Student: The target is an archaeal OB domain-containing protein: MPEVKQRTNSPNENRTKSILAAMRDGPKTNDETAPRQKVSELVPGKVVQRLELVVLRRYPRRLVNSKSYTGPIAAACGKDETGIVGIVLWADDVTKVRSGDIIRIENGWCRRRDGQLVVSTGRCGTVTVLDR

The starting nanobody, numbered sequentially, is: QVQLQESGGGLVQPGGSLRLSCAASGFTFSDYRMSWVRQAPGEGREWVSDISADEDMQFYADSVKGRFTIARDNVKNTLYLLMDSLKSDDTAVYYCARPKNDFFFLFGIYDHWGQGTQVTVSS

This is the structural model for those sequences.
């Protein structure tokens, strides 16, 4: 994560505070989209309409071969102010998303695996890198 | 008691082939995804390949894609790794491992391991 950015002594913590403040005050929440969900509000088996996370770690990619999908997949771990969640990244999102990124998942899904929440875009959802 | 027993390792020349087997017992094999993980001398463990319980999805590390094929026989409770076009970099102990669940295999978290079988590719 060695980038030239205007960060203070606690870059991940200050970044998280900045994102939360922007969600509270910023015009980005004025874009008409569904209300931002929090990790603590996710319900396994339900659609994840809009979730914003700091990516804590992105794990090495793996190459999938199946009838429904051939291409890369990777796990990641992300958080917001309410909790930590696993992330499954597919296709181009594997290369797009890096540790330290702030991302938005829209129209995805959520499942629970051994006490751990996992979110992904699935077939129809999107991941957007909001800040690097 | 969960048991995983690998076999089929050996000495092979570069470009050669081997088939590894892993006999599973003590659990409902067909309910679990399974993985191969290898460890070269003096190095950490490296995930190699994984297959879903129903065989629909196979996963490969970049280093083995196109050369290795994972397979399973849910009637015989056996996991396989078909290794072709072997290179000296493939020299390692190969372990059969059971991921803790569908999510944890992506993180390299396993609850059971076999004893390993040595594969040596001599140049």
């Amino acid at each position: 994560m060695p980038e030239v950015k205007q960060r203070t002594n606690s870059p991940n913590e200050n970044r998280t505070k900045s994102i939360l403040a922007a969600m509270r005050d910023g015009p980005k929440t004025n874009d008409e989209t569904a209300p931002r969900q929090k990790v603590s509000e996710l319900v396994p088996g339900k659609v994840v309409q809009r979730l914003e996370l700091v990516v804590l770690r992105r794990y090495p990619r793996r190459l999938v071969n199946s009838k429904s999908y051939t291409g890369p997949i990777a796990a990641a771990c992300g958080k917001d102010e309410t909790g930590i969640v696993g992330i499954v990244l597919w296709a181009d999102d594997v290369t797009k998303v890096r540790s330290g990124d702030i991302i938005r998942i829209e129209n995805g899904w959520c499942r629970r695996r051994d006490g751990q929440l996992v979110v992904s875009t699935g077939r129809c959802g999107t991941v957007t890198v909001l800040d690097r | 008691q969960v048991q995983l027993q690998e076999s089929g390792g050996g000495l092979v020349q570069p470009g050669g082939s081997l088939r590894l087997s892993c006999a599973a017992s003590g659990f409902t094999f067909s309910d679990y995804r399974m993985s191969w993980v290898r460890q070269a001398p003096g190095e950490g463990r490296e995930w190699v390949s994984d297959i879903s319980a129903d065989e629909d999805m196979q996963f490969y590390a970049d280093s083995v894609k196109g050369r290795f094929t994972i397979a399973r026989d849910n009637v015989k409770n056996t996991l396989y790794l078909l290794m072709d076009s072997l290179k000296s970099d493939d020299t390692a102990v190969y372990y059969c491992a059971r991921p803790k669940n569908d999510f944890f295999f992506l993180f390299g978290i396993y609850d059971h391991w076999g004893q390993g079988t040595q594969v040596t590719v001599s140049s």

Tutor: Every structure and binding verdict here comes from prediction rather than measurement.

Student: The first round changes binder leucine 106, which rests on target Ile73 and Ala75, to methionine. Is affinity enhanced over the start?

Tutor: No, predicted affinity is comparable, so the start remains the incumbent. Met106 touches the same pair, suggesting either greasy side chain suits this patch, though binder Phe103 loses contact with target Gly86 and Arg113.

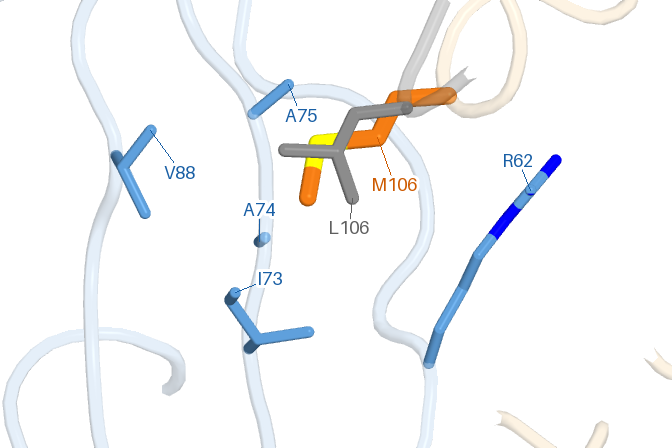
Leucine 106 to methionine, old side chain gray and new orange, with target residues including Ile73 and Ala75 in blue. Throughout, dashed lines are the polar contacts of just the one model drawn; the discussion ignores those that don't recur across predictions.

Student: Next come methionine 57 to threonine, glutamine 58 to tyrosine and phenylalanine 105 to glutamine. The originals respectively touch target Ser66 and hydrogen-bond to Asn65 and Arg62. Is affinity better?

Tutor: No, predicted affinity is far poorer. No reliable pose emerges, and the blame cannot be divided among the mutations.

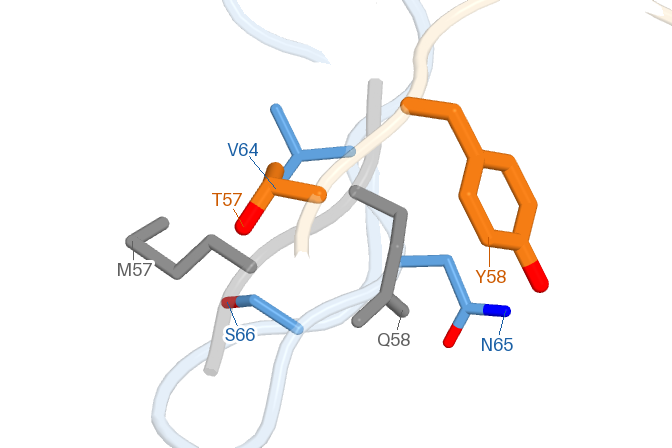
Glutamine 58 to tyrosine and methionine 57 to threonine, beside target Val64, Asn65 and Ser66.

Student: Take phenylalanine 105 to tryptophan alone, where the binder backbone bonds to target Arg62. Better, worse or a tie?

Tutor: Far worse in the prediction, with no dependable pose. The larger ring may not fit while the backbone holds that bond.

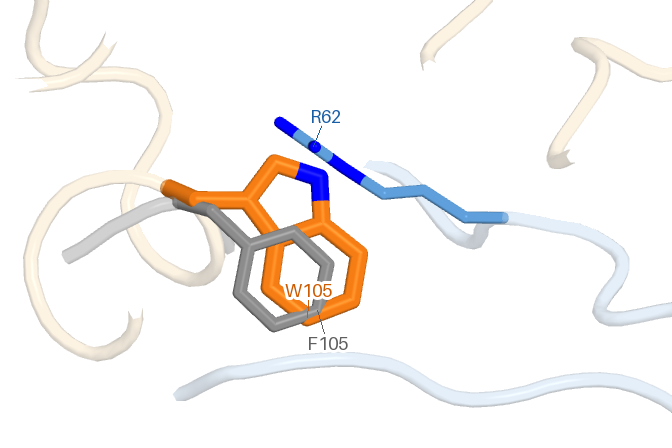
Phenylalanine 105 to tryptophan, beside target Arg62.

Student: What about methionine 57 to histidine with phenylalanine 59 to glutamine? The methionine meets target Ser66, and the ring covers Val64 and Ile73. Stronger or weaker?

Tutor: Much weaker, as modelled, and the placement is uncertain. Polar glutamine probably suits that hydrophobic patch poorly, but histidine may contribute.

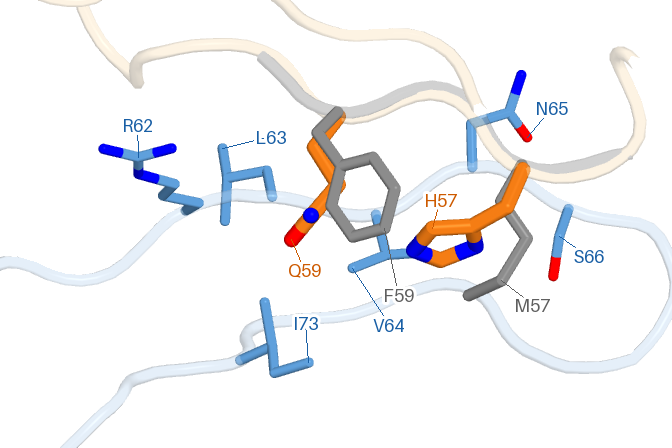
Phenylalanine 59 to glutamine and methionine 57 to histidine, overlaid on the earlier pose near target Val64, Ser66 and Ile73.

Student: Suppose I order aspartate 102 to glutamate, altering the CDR3 residue that salt-bridges target Arg113. Does binding improve or drop?

Tutor: Predicted binding improves greatly, making this the incumbent. The bridge survives as the pose shifts. Binder Asp62 gains packing against target Arg61, and binder Lys100 against target Asp114, while contacts with target Gly86 and Ala75 are lost. The extra reach plausibly lets the binder settle better.

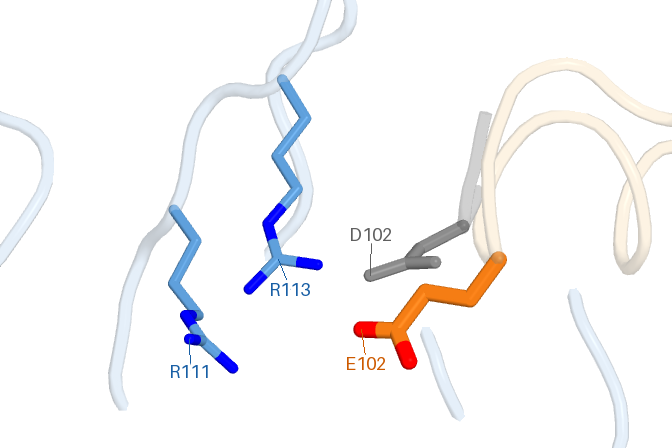
Aspartate 102 to glutamate, near target Arg111 and Arg113.

Student: Binder Asn101 hydrogen-bonds to target Asp114. Does asparagine 101 to glycine enhance affinity?

Tutor: No, computed affinity is diminished. Glycine only grazes Asp114, and binder Lys100 loses it too. The shifted binder gains backbone bonds to Asp114 from positions 102 and 103, apparently too little compensation.

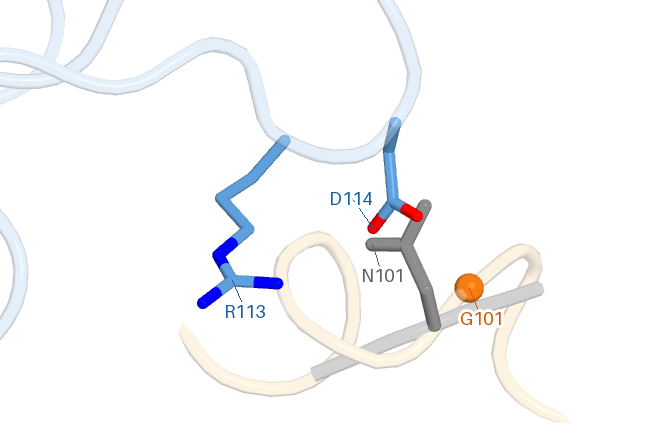
Asparagine 101 to glycine, near target Arg113 and Asp114.

Student: Now asparagine 101 to glycine joins methionine 57 to glutamate and phenylalanine 107 to isoleucine. On the target, the asparagine bonds to Asp114, the methionine touches Ser66, and the ring meets Tyr59, Ala75 and Gly86. Is affinity better?

Tutor: Yes, predicted affinity is better, and all three carry forward. In a shifted pose, Glu57 keeps target Ser66, reaches Leu20 and hydrogen-bonds to Ser18, while Ile107 retains only target Tyr59. Since glycine alone hurts, the benefit presumably comes from the other mutations or the combination.

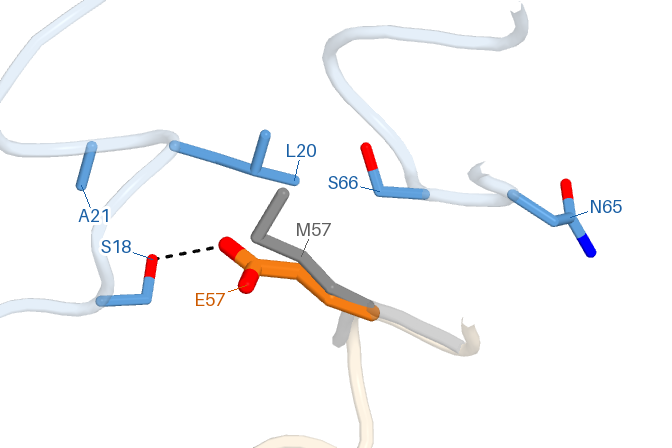
Methionine 57 to glutamate, with the old binder overlaid on the new pose, near target Ser18, Leu20 and Ser66.

Student: How would you tag isoleucine 107 to alanine, at that contact with target Tyr59: better, worse or tie?

Tutor: Far worse, by prediction. Alanine still reaches Tyr59 but probably buries too little of it. Binder Asp56 also stops packing against target Lys67.

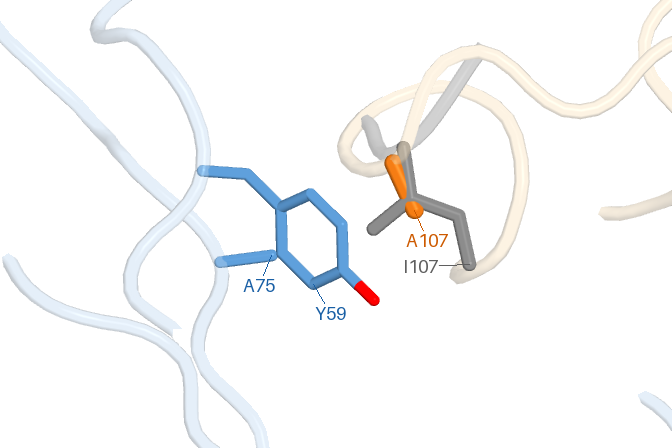
Isoleucine 107 to alanine, near target Tyr59 and Ala75.

Student: This round pairs glutamate 102 to serine with isoleucine 107 to phenylalanine. The glutamate now touches target Ser18 and bonds to Ile19 and Asp114; the isoleucine meets target Tyr59. Stronger or weaker?

Tutor: Weaker, as computed. The pose moves, Ser102 bonds through its backbone to target Asn14 and Asp114, and Phe107 adds target Ala75. Losing glutamate's reach may matter, though neither mutation is isolated.

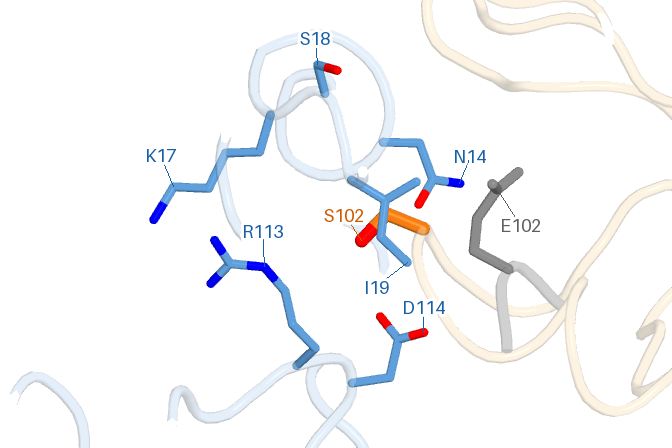
Glutamate 102 to serine, near target Asn14, Ser18, Ile19 and Asp114.

Student: Would you order arginine 33 to asparagine with isoleucine 107 to aspartate? The arginine only brushes target Ser18 and Ile19, while the isoleucine leans on Tyr59.

Tutor: No, expected binding drops sharply, leaving no trustworthy pose. A charge at a hydrophobic contact is the likelier culprit, though losing arginine could also count.

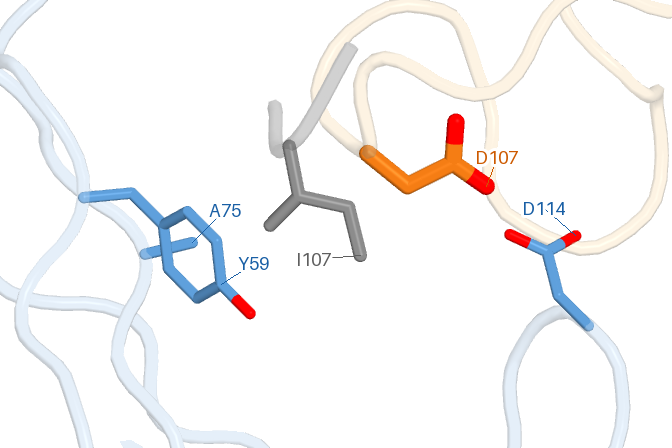
Isoleucine 107 to aspartate, overlaid on the earlier pose near target Tyr59, Ala75 and Asp114.

Student: Binder Asp56 lies against target Lys67 and bonds to its backbone. Does aspartate 56 to glycine enhance affinity?

Tutor: No, modelled affinity is comparable, and the incumbent stays. Glycine merely skims target Asn65, Ser66 and Lys67, so aspartate's contacts seem dispensable.

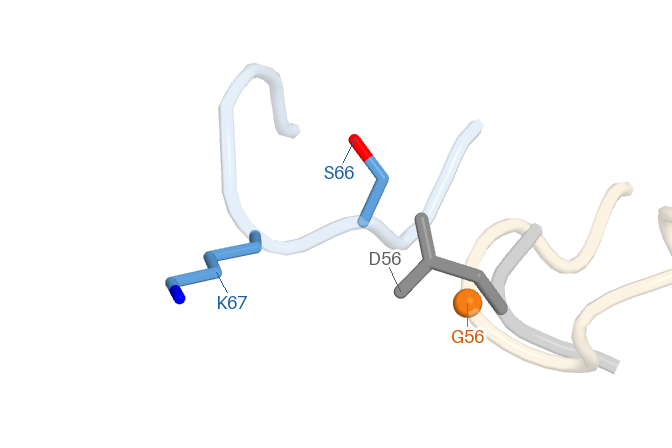
Aspartate 56 to glycine, beside target Ser66 and Lys67.

Student: Do glutamine 58 to lysine and phenylalanine 104 to lysine give better affinity? The glutamine bonds to target Asn65; the phenylalanine meets target Asp114 through packing and a backbone bond.

Tutor: No, predicted affinity is far poorer, without a settled pose. Added positive charges may be unwelcome on this arginine-rich surface.

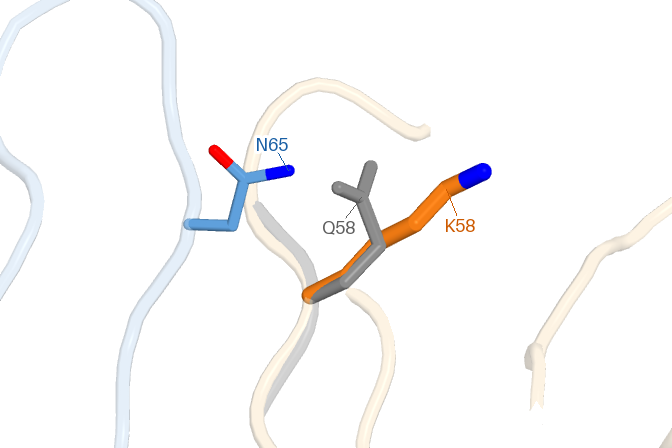
Glutamine 58 to lysine, overlaid on the earlier pose beside target Asn65.

Student: Tag arginine 33 to asparagine, glutamine 58 to threonine and glutamate 102 to serine together. On the target, the arginine brushes Ser18 and Ile19, the glutamine bonds to Asn65, and the glutamate contacts Ser18, Ile19 and Asp114.

Tutor: Far worse, the prediction says. Asn33 has no stable contact, Thr58 keeps only the backbone bond to target Asn65, and Ser102 bonds to target Asp114. The pose shifts and binder Glu57 loses target Ser18 and Leu20, so several losses probably add up.

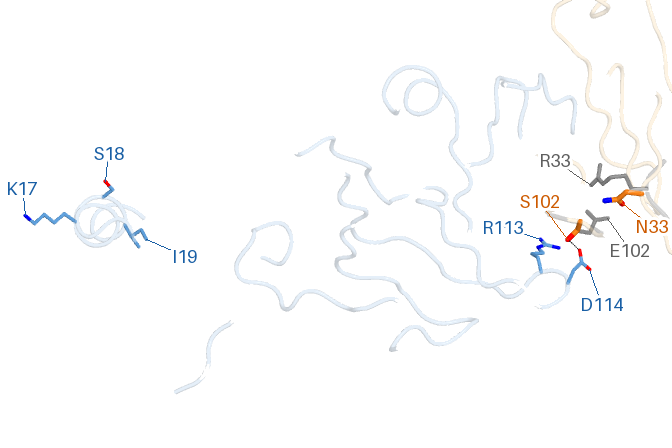
Glutamate 102 to serine and arginine 33 to asparagine, near target Ser18, Ile19 and Asp114.

Student: Next are phenylalanine 104 to leucine, at target Asp114, and isoleucine 107 to leucine, at target Tyr59. Stronger or weaker?

Tutor: Stronger in the prediction, and this becomes the incumbent. Both leucines keep their predecessors' contacts, while binder Gln58 loses its side-chain bond to target Asn65. The contacts do not explain the gain.

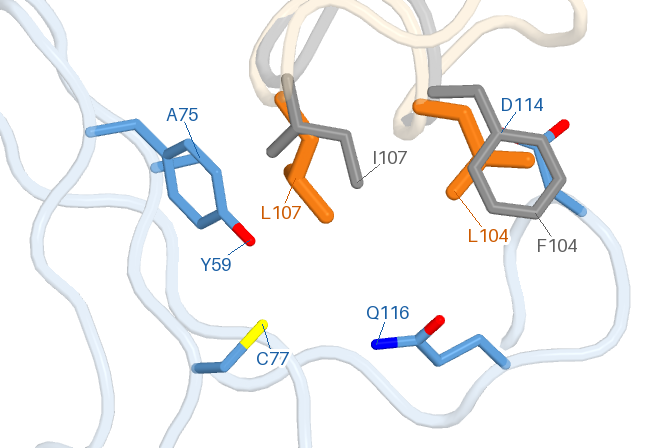
Isoleucine 107 to leucine and phenylalanine 104 to leucine, near target Tyr59 and Asp114.

Student: Is phenylalanine 29 to valine, with aspartate 56 to asparagine and leucine 106 to proline, worth ordering? The phenylalanine has no lasting target contact, the aspartate meets target Ser66 and Lys67, and the leucine covers Ile73 and Ala75.

Tutor: No, computed binding falls steeply, with no credible pose. Proline may distort CDR3, though the other mutations could share the blame.

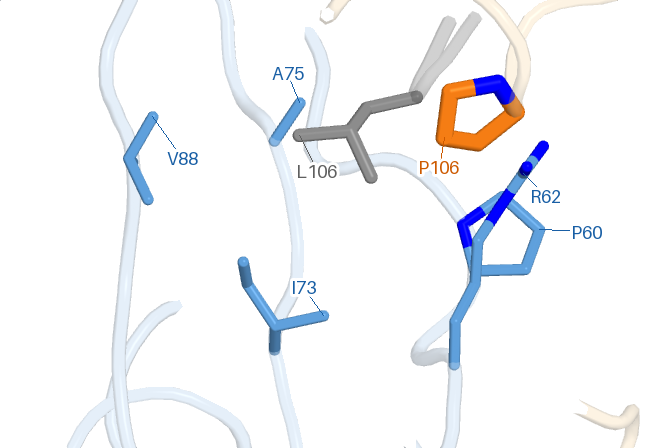
Leucine 106 to proline, overlaid on the earlier pose near target Ile73 and Ala75.

Student: Consider glutamate 57 to glutamine, glycine 101 to lysine and leucine 107 to tryptophan. The originals respectively touch target Ser66, graze Asp114 and rest on Tyr59. Is affinity enhanced?

Tutor: No, predicted affinity is greatly diminished, and the pose is unresolved. Tryptophan or lysine might crowd CDR3 against the target.

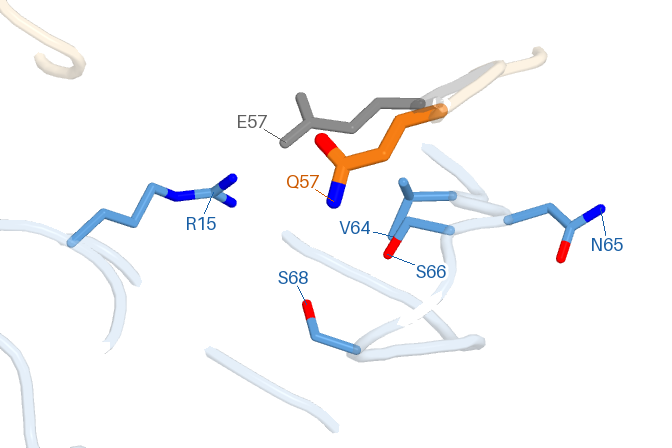
Glutamate 57 to glutamine, overlaid on the earlier pose near target Arg15 and Ser66.

Student: Do glutamate 57 to threonine, glutamine 58 to isoleucine and phenylalanine 59 to isoleucine improve affinity? That stretch contacts target Ser66, Asn65, Val64 and Ile73.

Tutor: No, modelled affinity is far poorer. Thr57 and Ile58 preserve their contacts, but Ile59 leaves target Ile73 and lies against Arg62, Leu63 and Val64. The pose shifts, and binder Asp50 loses its salt bridge to target Arg62. The ring may anchor this region, though it is never changed alone.

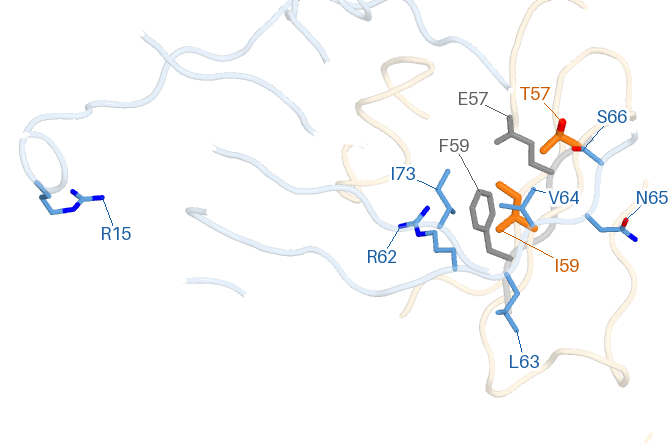
Glutamate 57 to threonine and phenylalanine 59 to isoleucine, near target Arg62, Val64, Ser66 and Ile73.

Student: Which design ranks highest overall?

Tutor: The one carrying Glu57, Gly101, Glu102, Leu104 and Leu107. It has a confidently modelled interface and is predicted to bind far better than the start: QVQLQESGGGLVQPGGSLRLSCAASGFTFSDYRMSWVRQAPGEGREWVSDISADEDEQFYADSVKGRFTIARDNVKNTLYLLMDSLKSDDTAVYYCARPKGEFLFLLGIYDHWGQGTQVTVSS

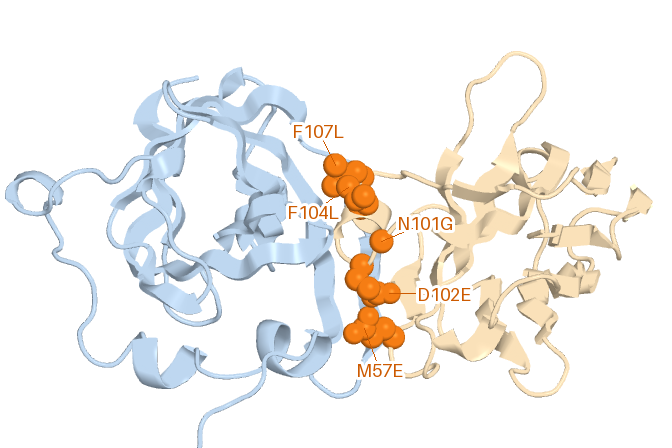
The whole final complex, target pale blue and binder pale orange, with side chains that differ from the start as orange spheres.

Student: So what does this target want from a binder?

Tutor: The predictions favor backbone pairing from binder Gln58 and Tyr60 to the target strand at Asn65 and Leu63, flanked by salt bridges from binder Asp50 and Asp62 to target Arg62 and Arg61. CDR3 adds backbone bonds to target Asp114 and Arg62.

They also favor hydrophobic cover: binder Phe59 over target Val64 and Ile73, Phe103 over target Val88 and Val118, leucine or methionine at 106, and a medium-sized greasy residue at 107 against target Tyr59. Glutamate beats aspartate at binder position 102, whereas Glu57, Gly101 and Leu104 have support only in combinations.

They disfavor tryptophan at 105 and alanine at 107. Less certainly, because these come with other mutations, avoid added lysines, proline at 106, aspartate at 107 and losing the ring at 59.